# Designing a minibinder for SsrA-binding protein

This site on bacterial SsrA-binding protein poses a mixed chemical problem: its strands expose aromatic and aliphatic side chains, while acidic and basic residues lie around them. A binder has to cover nonpolar surface without stranding charges away from water.

The target sequence is: MAAPVILNRKALHDYAILERYVGGLVLTGPEVKSLRAGAAHLQEAFCTFKEGELYLVNLYIAPYERAGYVEQAARRPRKVLLTRAELERLRGRLTQKGLTLIPLKLFFSERGWAKVELGLAEGKRKYDKRQALREREERREMERLQKRYRA

The starting binder, a helical protein of 69 residues, is: SEYEKEARRLLRRFARAVKRLRKAGFDDPQALRFSRDRFRTRLQALEKQGKGGLPSPPKLEKMFQKAIQ

All structures and outcomes here are computed predictions, and real binding may differ. Every mutation is made in the binder.

1. What follows from Phe14 to Trp, Arg20 to Thr, Phe26 to Val and Arg33 to Leu? Binding is predicted to weaken greatly. Originally, binder Phe26 reaches from a loop to target Thr48, Lys50, Tyr55, Val57 and Pro77, and binder Arg20 hydrogen-bonds to target Asn58. Shorter side chains may fall short of these partners, but the variant cannot be placed reliably.

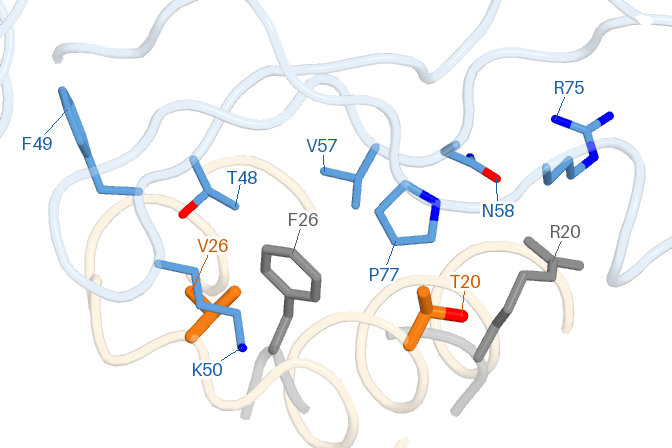
Phe26 to Val and Arg20 to Thr near target Val57, Asn58 and Pro77, with old side chains gray, new ones orange and target residues blue. These views use one predicted model apiece and draw its polar contacts as dashes; the text follows the consensus of the predictions, so the two can differ.

2. How does the starting design respond to Gly25 to Trp? The modelled interface deteriorates sharply, leaving no dependable pose. This loop glycine only grazes target Lys50, so its value may lie in allowing a backbone turn that tryptophan resists.

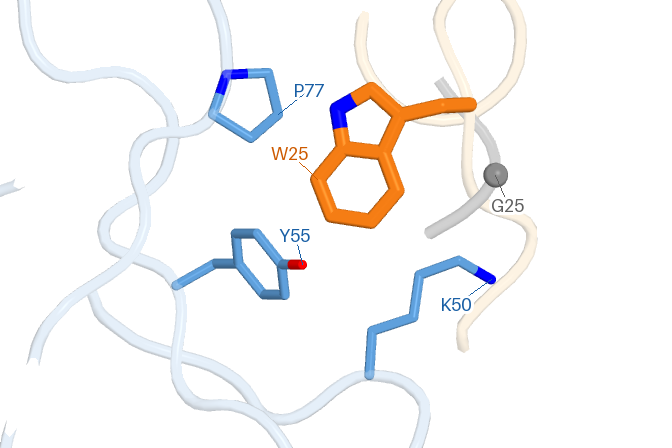
Gly25 to Trp near target Lys50, Tyr55 and Pro77.

3. What does Phe14 to Arg do? It is predicted to be very damaging. The original ring, on the first helix, rests against target Glu44. Arginine could pair with that acid, yet no clear binding mode emerges, suggesting that nonpolar packing matters more here.

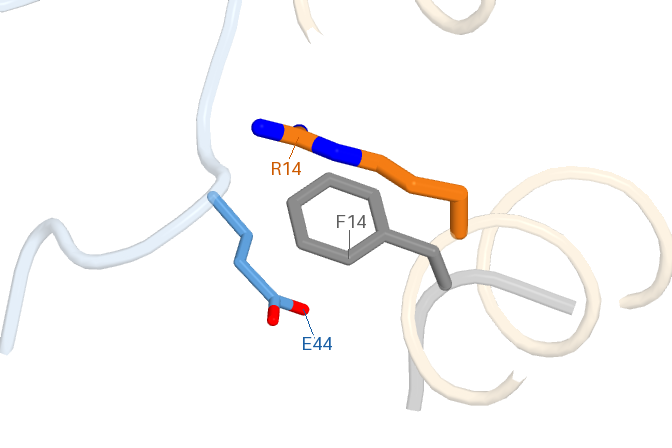
Phe14 to Arg beside target Glu44.

4. How do Phe14 to Leu, Ala24 to Val, Ala31 to Glu and Arg42 to Lys fare? Together they underperform badly in silico, with no trustworthy placement. Binder Ala31 sits against target Thr48, where glutamate might bury a charge, though any of these mutations could contribute.

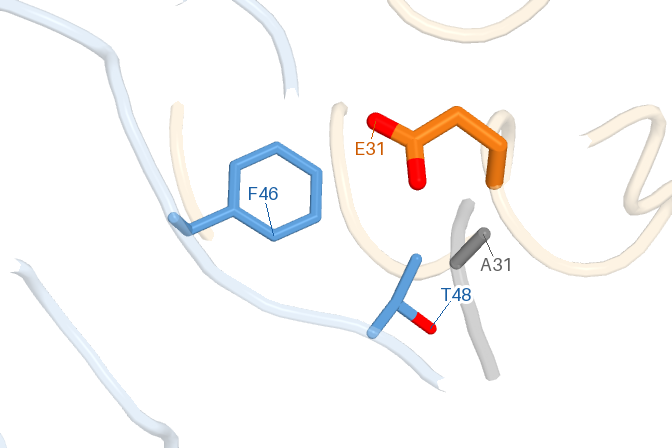
Ala31 to Glu, overlaid on the earlier pose, near target Phe46 and Thr48.

5. What about Arg13 to Lys, Phe26 to Trp, Gln30 to Ser and Phe34 to Tyr? They are predicted to impair binding severely, and the new contacts are uncertain. Both binder phenylalanines lie against target Thr48, so enlarging them together may cause crowding.

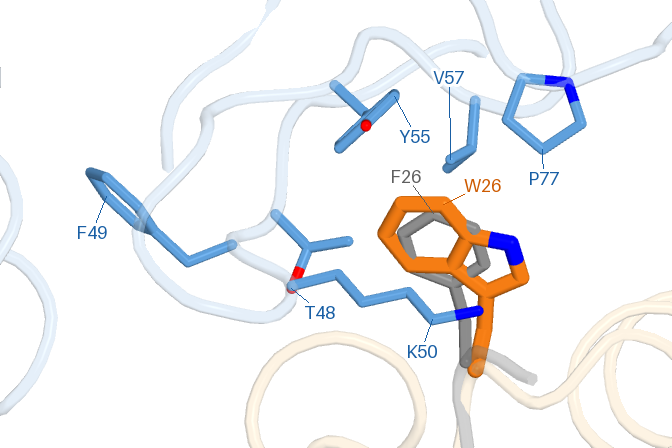
Phe26 to Trp near target Thr48, Lys50, Tyr55 and Pro77.

6. What comes of Arg20 to Lys, Phe26 to Tyr, Phe34 to Met and Ser35 to Val? Predicted binding weakens greatly. Binder Phe34 and Ser35, on the second helix, originally cover target Phe46. Reshaping them may spoil that fit, but without a settled pose the cause stays open.

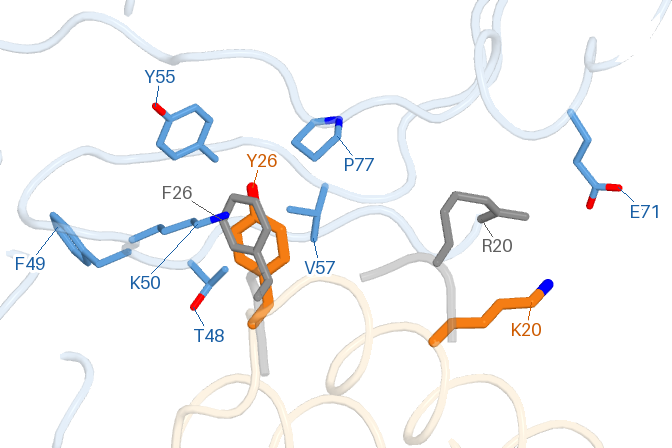
Phe26 to Tyr and Arg20 to Lys near target Tyr55, Glu71 and Pro77.

7. What happens with Leu21 to Tyr and Phe26 to Thr? The modelled interface deteriorates severely, and no reliable arrangement remains. Both original residues touch target Val57, so more polar replacements plausibly break up a shared hydrophobic patch.

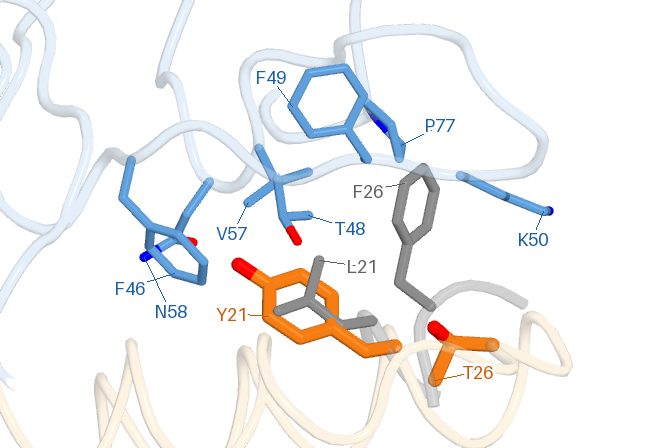
Phe26 to Thr and Leu21 to Tyr, overlaid on the earlier pose, near target Phe46, Val57 and Pro77.

8. How do Gly25 to Glu, Gln30 to Leu, Arg33 to Trp and Lys48 to Tyr perform? They are predicted to be highly damaging, leaving the pose unresolved. Leucine cannot reproduce the hydrogen bond from binder Gln30 to the backbone of target Leu94, and replacing the loop glycine may add strain.

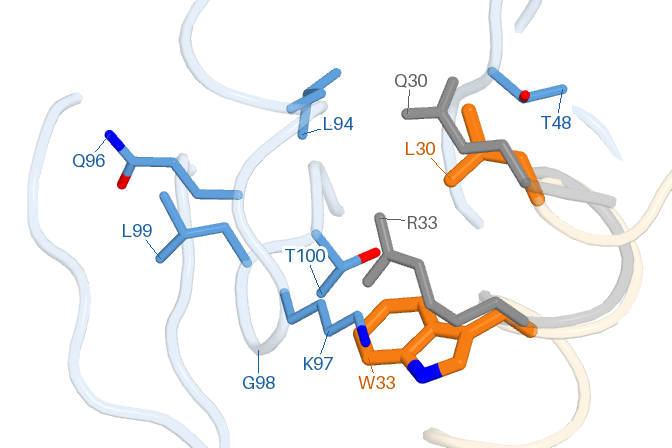
Arg33 to Trp and Gln30 to Leu, overlaid on the earlier pose, near target Leu94, Gln96 and Leu99.

9. What is the effect of Phe14 to His? It is predicted to impair binding, again with uncertain placement. Histidine keeps a ring at the position that met target Glu44, but it is smaller and more polar, which may explain the loss.

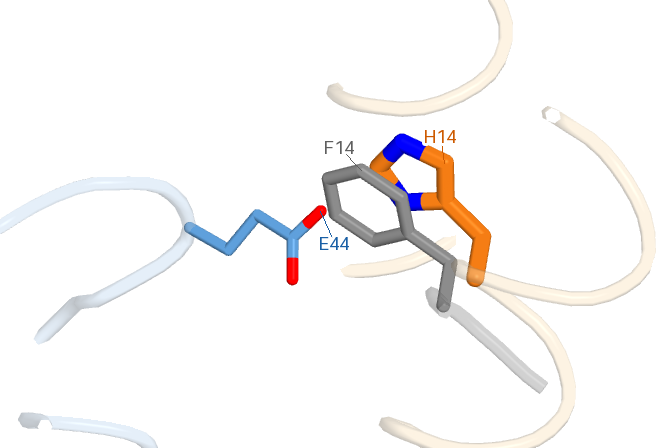
Phe14 to His beside target Glu44.

10. What follows from Ala24 to Phe and Phe64 to Met? Binding is predicted to strengthen greatly, and this replaces the start as the best design so far. Binder residue 24 keeps its backbone hydrogen bond to target Lys50 and now covers target Arg76 as well as Pro77. Elsewhere, binder Phe39 meets target Glu44, and binder Thr41 hydrogen-bonds to target Tyr15. Binder residue 64, on the third helix, makes no lasting target contact but could act through the fold, so neither mutation earns sole credit.

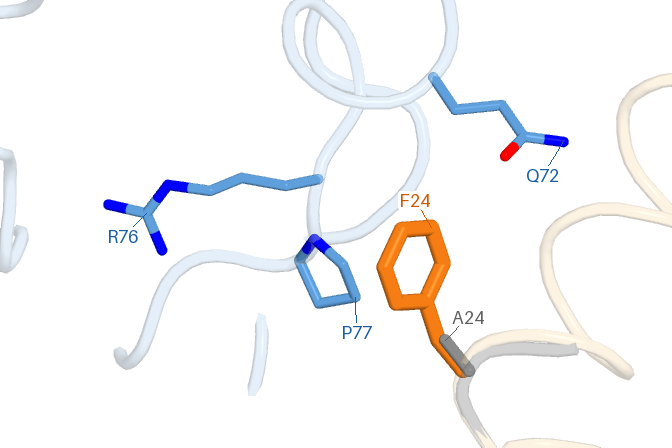
Ala24 to Phe near target Gln72, Arg76 and Pro77.

11. How does this design take Arg13 to Lys, Ala17 to Leu, Lys23 to Asn and Thr41 to Asn? It underperforms heavily in silico. Binder Lys13 keeps the salt bridge to target Glu44 but lacks arginine's hydrogen bond to target Gln43. The asparagines give up hydrogen bonds to target Gln72 and Tyr15. New packing by binder Leu17 on target Phe46 and Asn58 apparently cannot compensate.

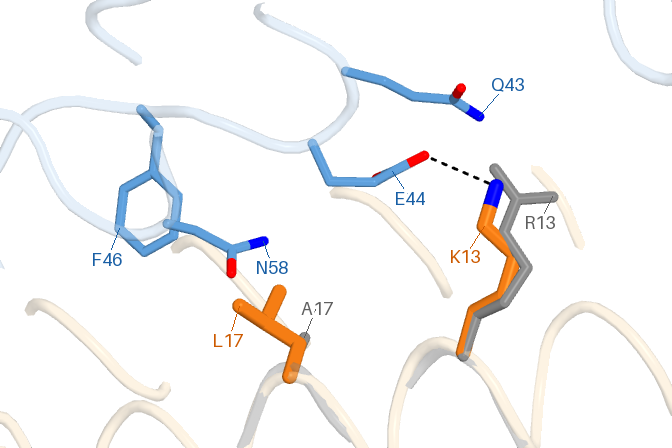
Arg13 to Lys and Ala17 to Leu, with the old binder overlaid on the new pose, near target Gln43, Glu44 and Phe46.

12. What does Phe34 to Gly do? The modelled interface deteriorates sharply. The ring lay against target Phe46, Thr48, Leu94 and Thr100, whereas glycine scarcely reaches the first of these. The binder shifts and loses hydrogen bonds to target Gln43 and Leu94, suggesting that bulk here anchors the helix.

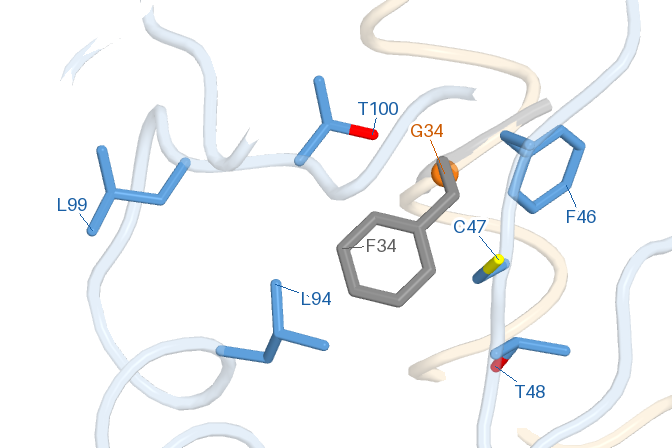
Phe34 to Gly near target Phe46, Thr48, Leu94 and Thr100.

13. And Gln30 to Leu on its own? It is predicted to weaken binding. Glutamine's amide hydrogen-bonds to the backbone of target Leu94, while leucine merely brushes that residue. A nonpolar target residue can still call for a polar partner through its backbone.

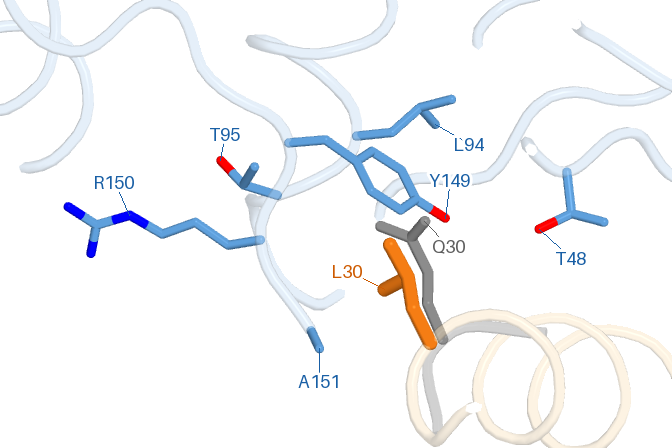
Gln30 to Leu near target Thr48, Leu94 and Thr95.

14. What comes of Ala15 to Glu, Phe24 to Ala, Phe34 to Leu and Gln65 to Asp? The combination outperforms the best design so far in silico and is carried forward. Binder Leu34 still covers target Phe46, Thr48 and Thr100, so an aromatic ring seems unnecessary, and binder Ala24 keeps its backbone bond to target Lys50. Salt bridges form from binder Arg42 to target Asp14 and from binder Glu47 to target Arg125, while hydrogen bonds to target Gln43, Leu99 and Tyr15 disappear. Neither new acid steadily touches the target, and individual contributions remain unknown.

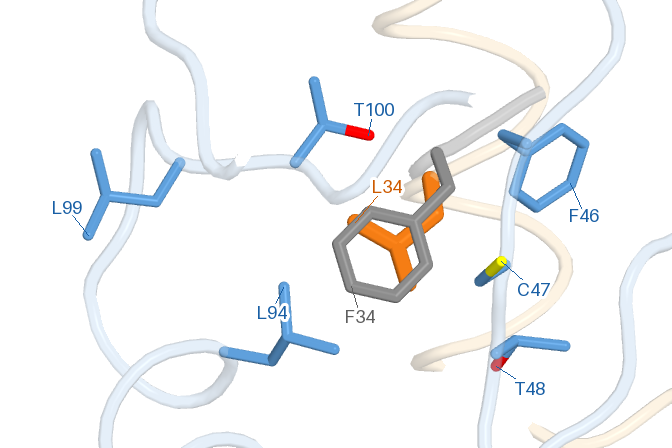
Phe34 to Leu near target Phe46, Thr48 and Thr100.

15. How does Pro57 to Leu fare? It is predicted to improve binding and is kept. Proline made no steady target contact and leucine only skims target Arg125, although binder Leu10 now rests on target Glu44. Direct contact explains little; removing proline may steady the third helix.

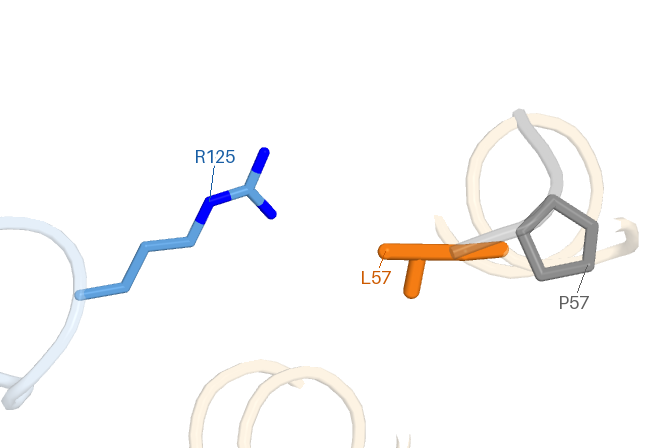
Pro57 to Leu near target Arg125.

16. What happens with Arg20 to Leu and Leu34 to Tyr? The modelled interface deteriorates. Binder Tyr34 retains the packing and adds a hydrogen bond to the backbone of target Leu94, but binder Arg33 loses its own bond there. Binder Leu20 lies against target Glu71 and Arg75, removing a close pairing of positive charges but also the hydrogen bond to target Asn58. The lost bonds may outweigh the gains.

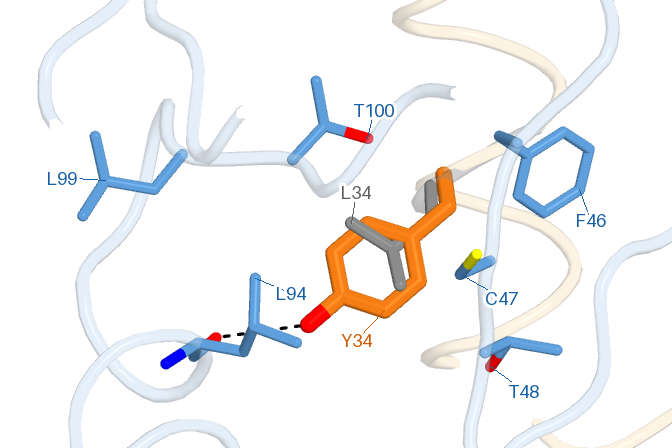
Leu34 to Tyr near target Phe46, Leu94 and Thr100.

17. What about Arg13 to Lys, Arg20 to Gln, Arg42 to Lys and Glu47 to Asp? They are predicted to impair binding. Binder Lys13 and Asp47 preserve their salt bridges, but binder Gln20 hardly reaches target Asn58, and binder Lys42 pairs with target Glu44 instead of Asp14. Arginine's reach and hydrogen-bonding geometry may matter beyond its charge.

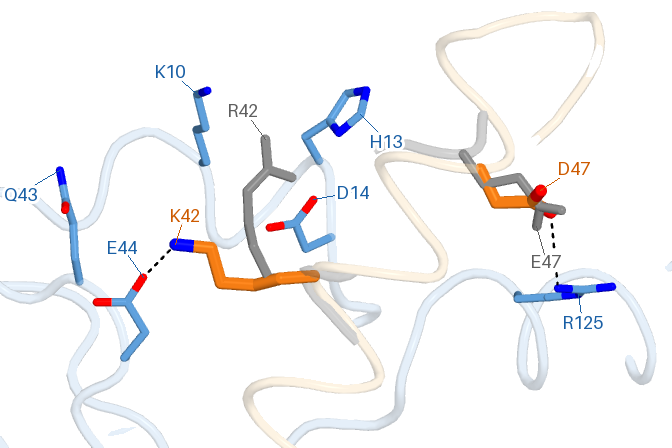
Arg42 to Lys and Glu47 to Asp near target Asp14, Glu44 and Arg125.

18. What is the effect of Glu47 to Lys? Binding is predicted to weaken. The salt bridge to target Arg125 vanishes and lysine finds no steady target partner, consistent with a preference for an acid at this second-helix position.

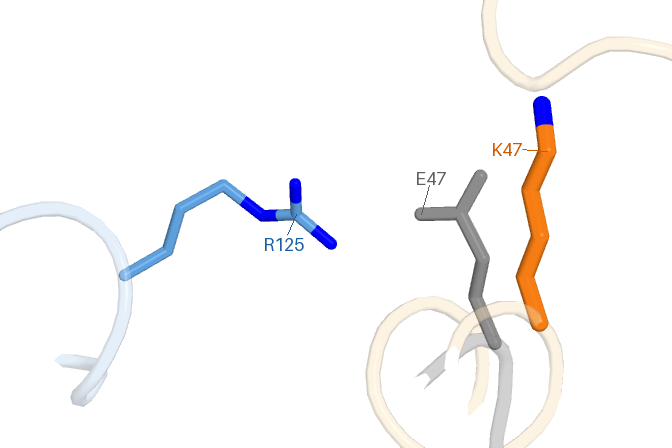
Glu47 to Lys near target Arg125.

The best design overall is design 15, predicted to bind far better than the start. It carries Ala15 to Glu, Phe34 to Leu, Pro57 to Leu, Phe64 to Met and Gln65 to Asp.

Its sequence is: SEYEKEARRLLRRFERAVKRLRKAGFDDPQALRLSRDRFRTRLQALEKQGKGGLPSLPKLEKMMDKAIQ

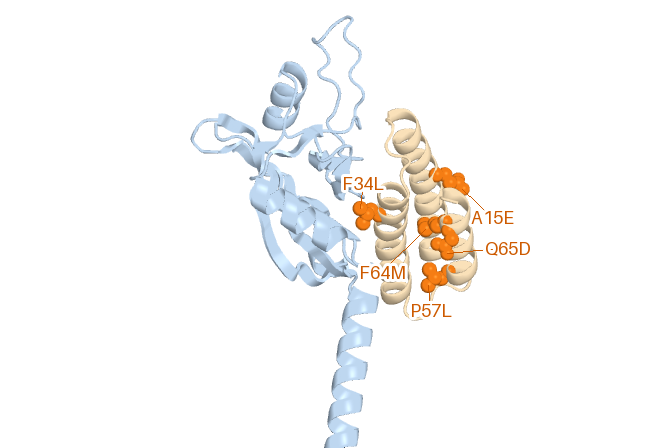
The final complex, with the target pale blue, the binder pale orange and side chains that differ from the start as orange spheres.

The predictions favor a hydrophobic center over target Phe46, Thr48 and Val57, supplied by binder Leu21, Phe26, a small Ala31 and a substantial nonpolar residue such as Leu34. Around it they favor hydrogen bonds from binder Gln30 and Arg33 to the backbone of target Leu94, and from binder Arg20 to target Asn58. Binder Arg38 bonds to the backbone of target Ala45, though it is never varied. At the edges, binder Arg13, Arg42, Glu47 and Lys48 pair with target Glu44, Asp14, Arg125 and Asp128, respectively.

Within the binder, predictions for single mutations favor leucine over proline at position 57. They argue against polar replacements for Phe14, a bulky residue in place of Gly25, leucine at 30, glycine at 34 and a positive charge at 47. Replacing binder Arg20 or Phe26 also looks unfavorable, although that evidence comes only from combined mutations.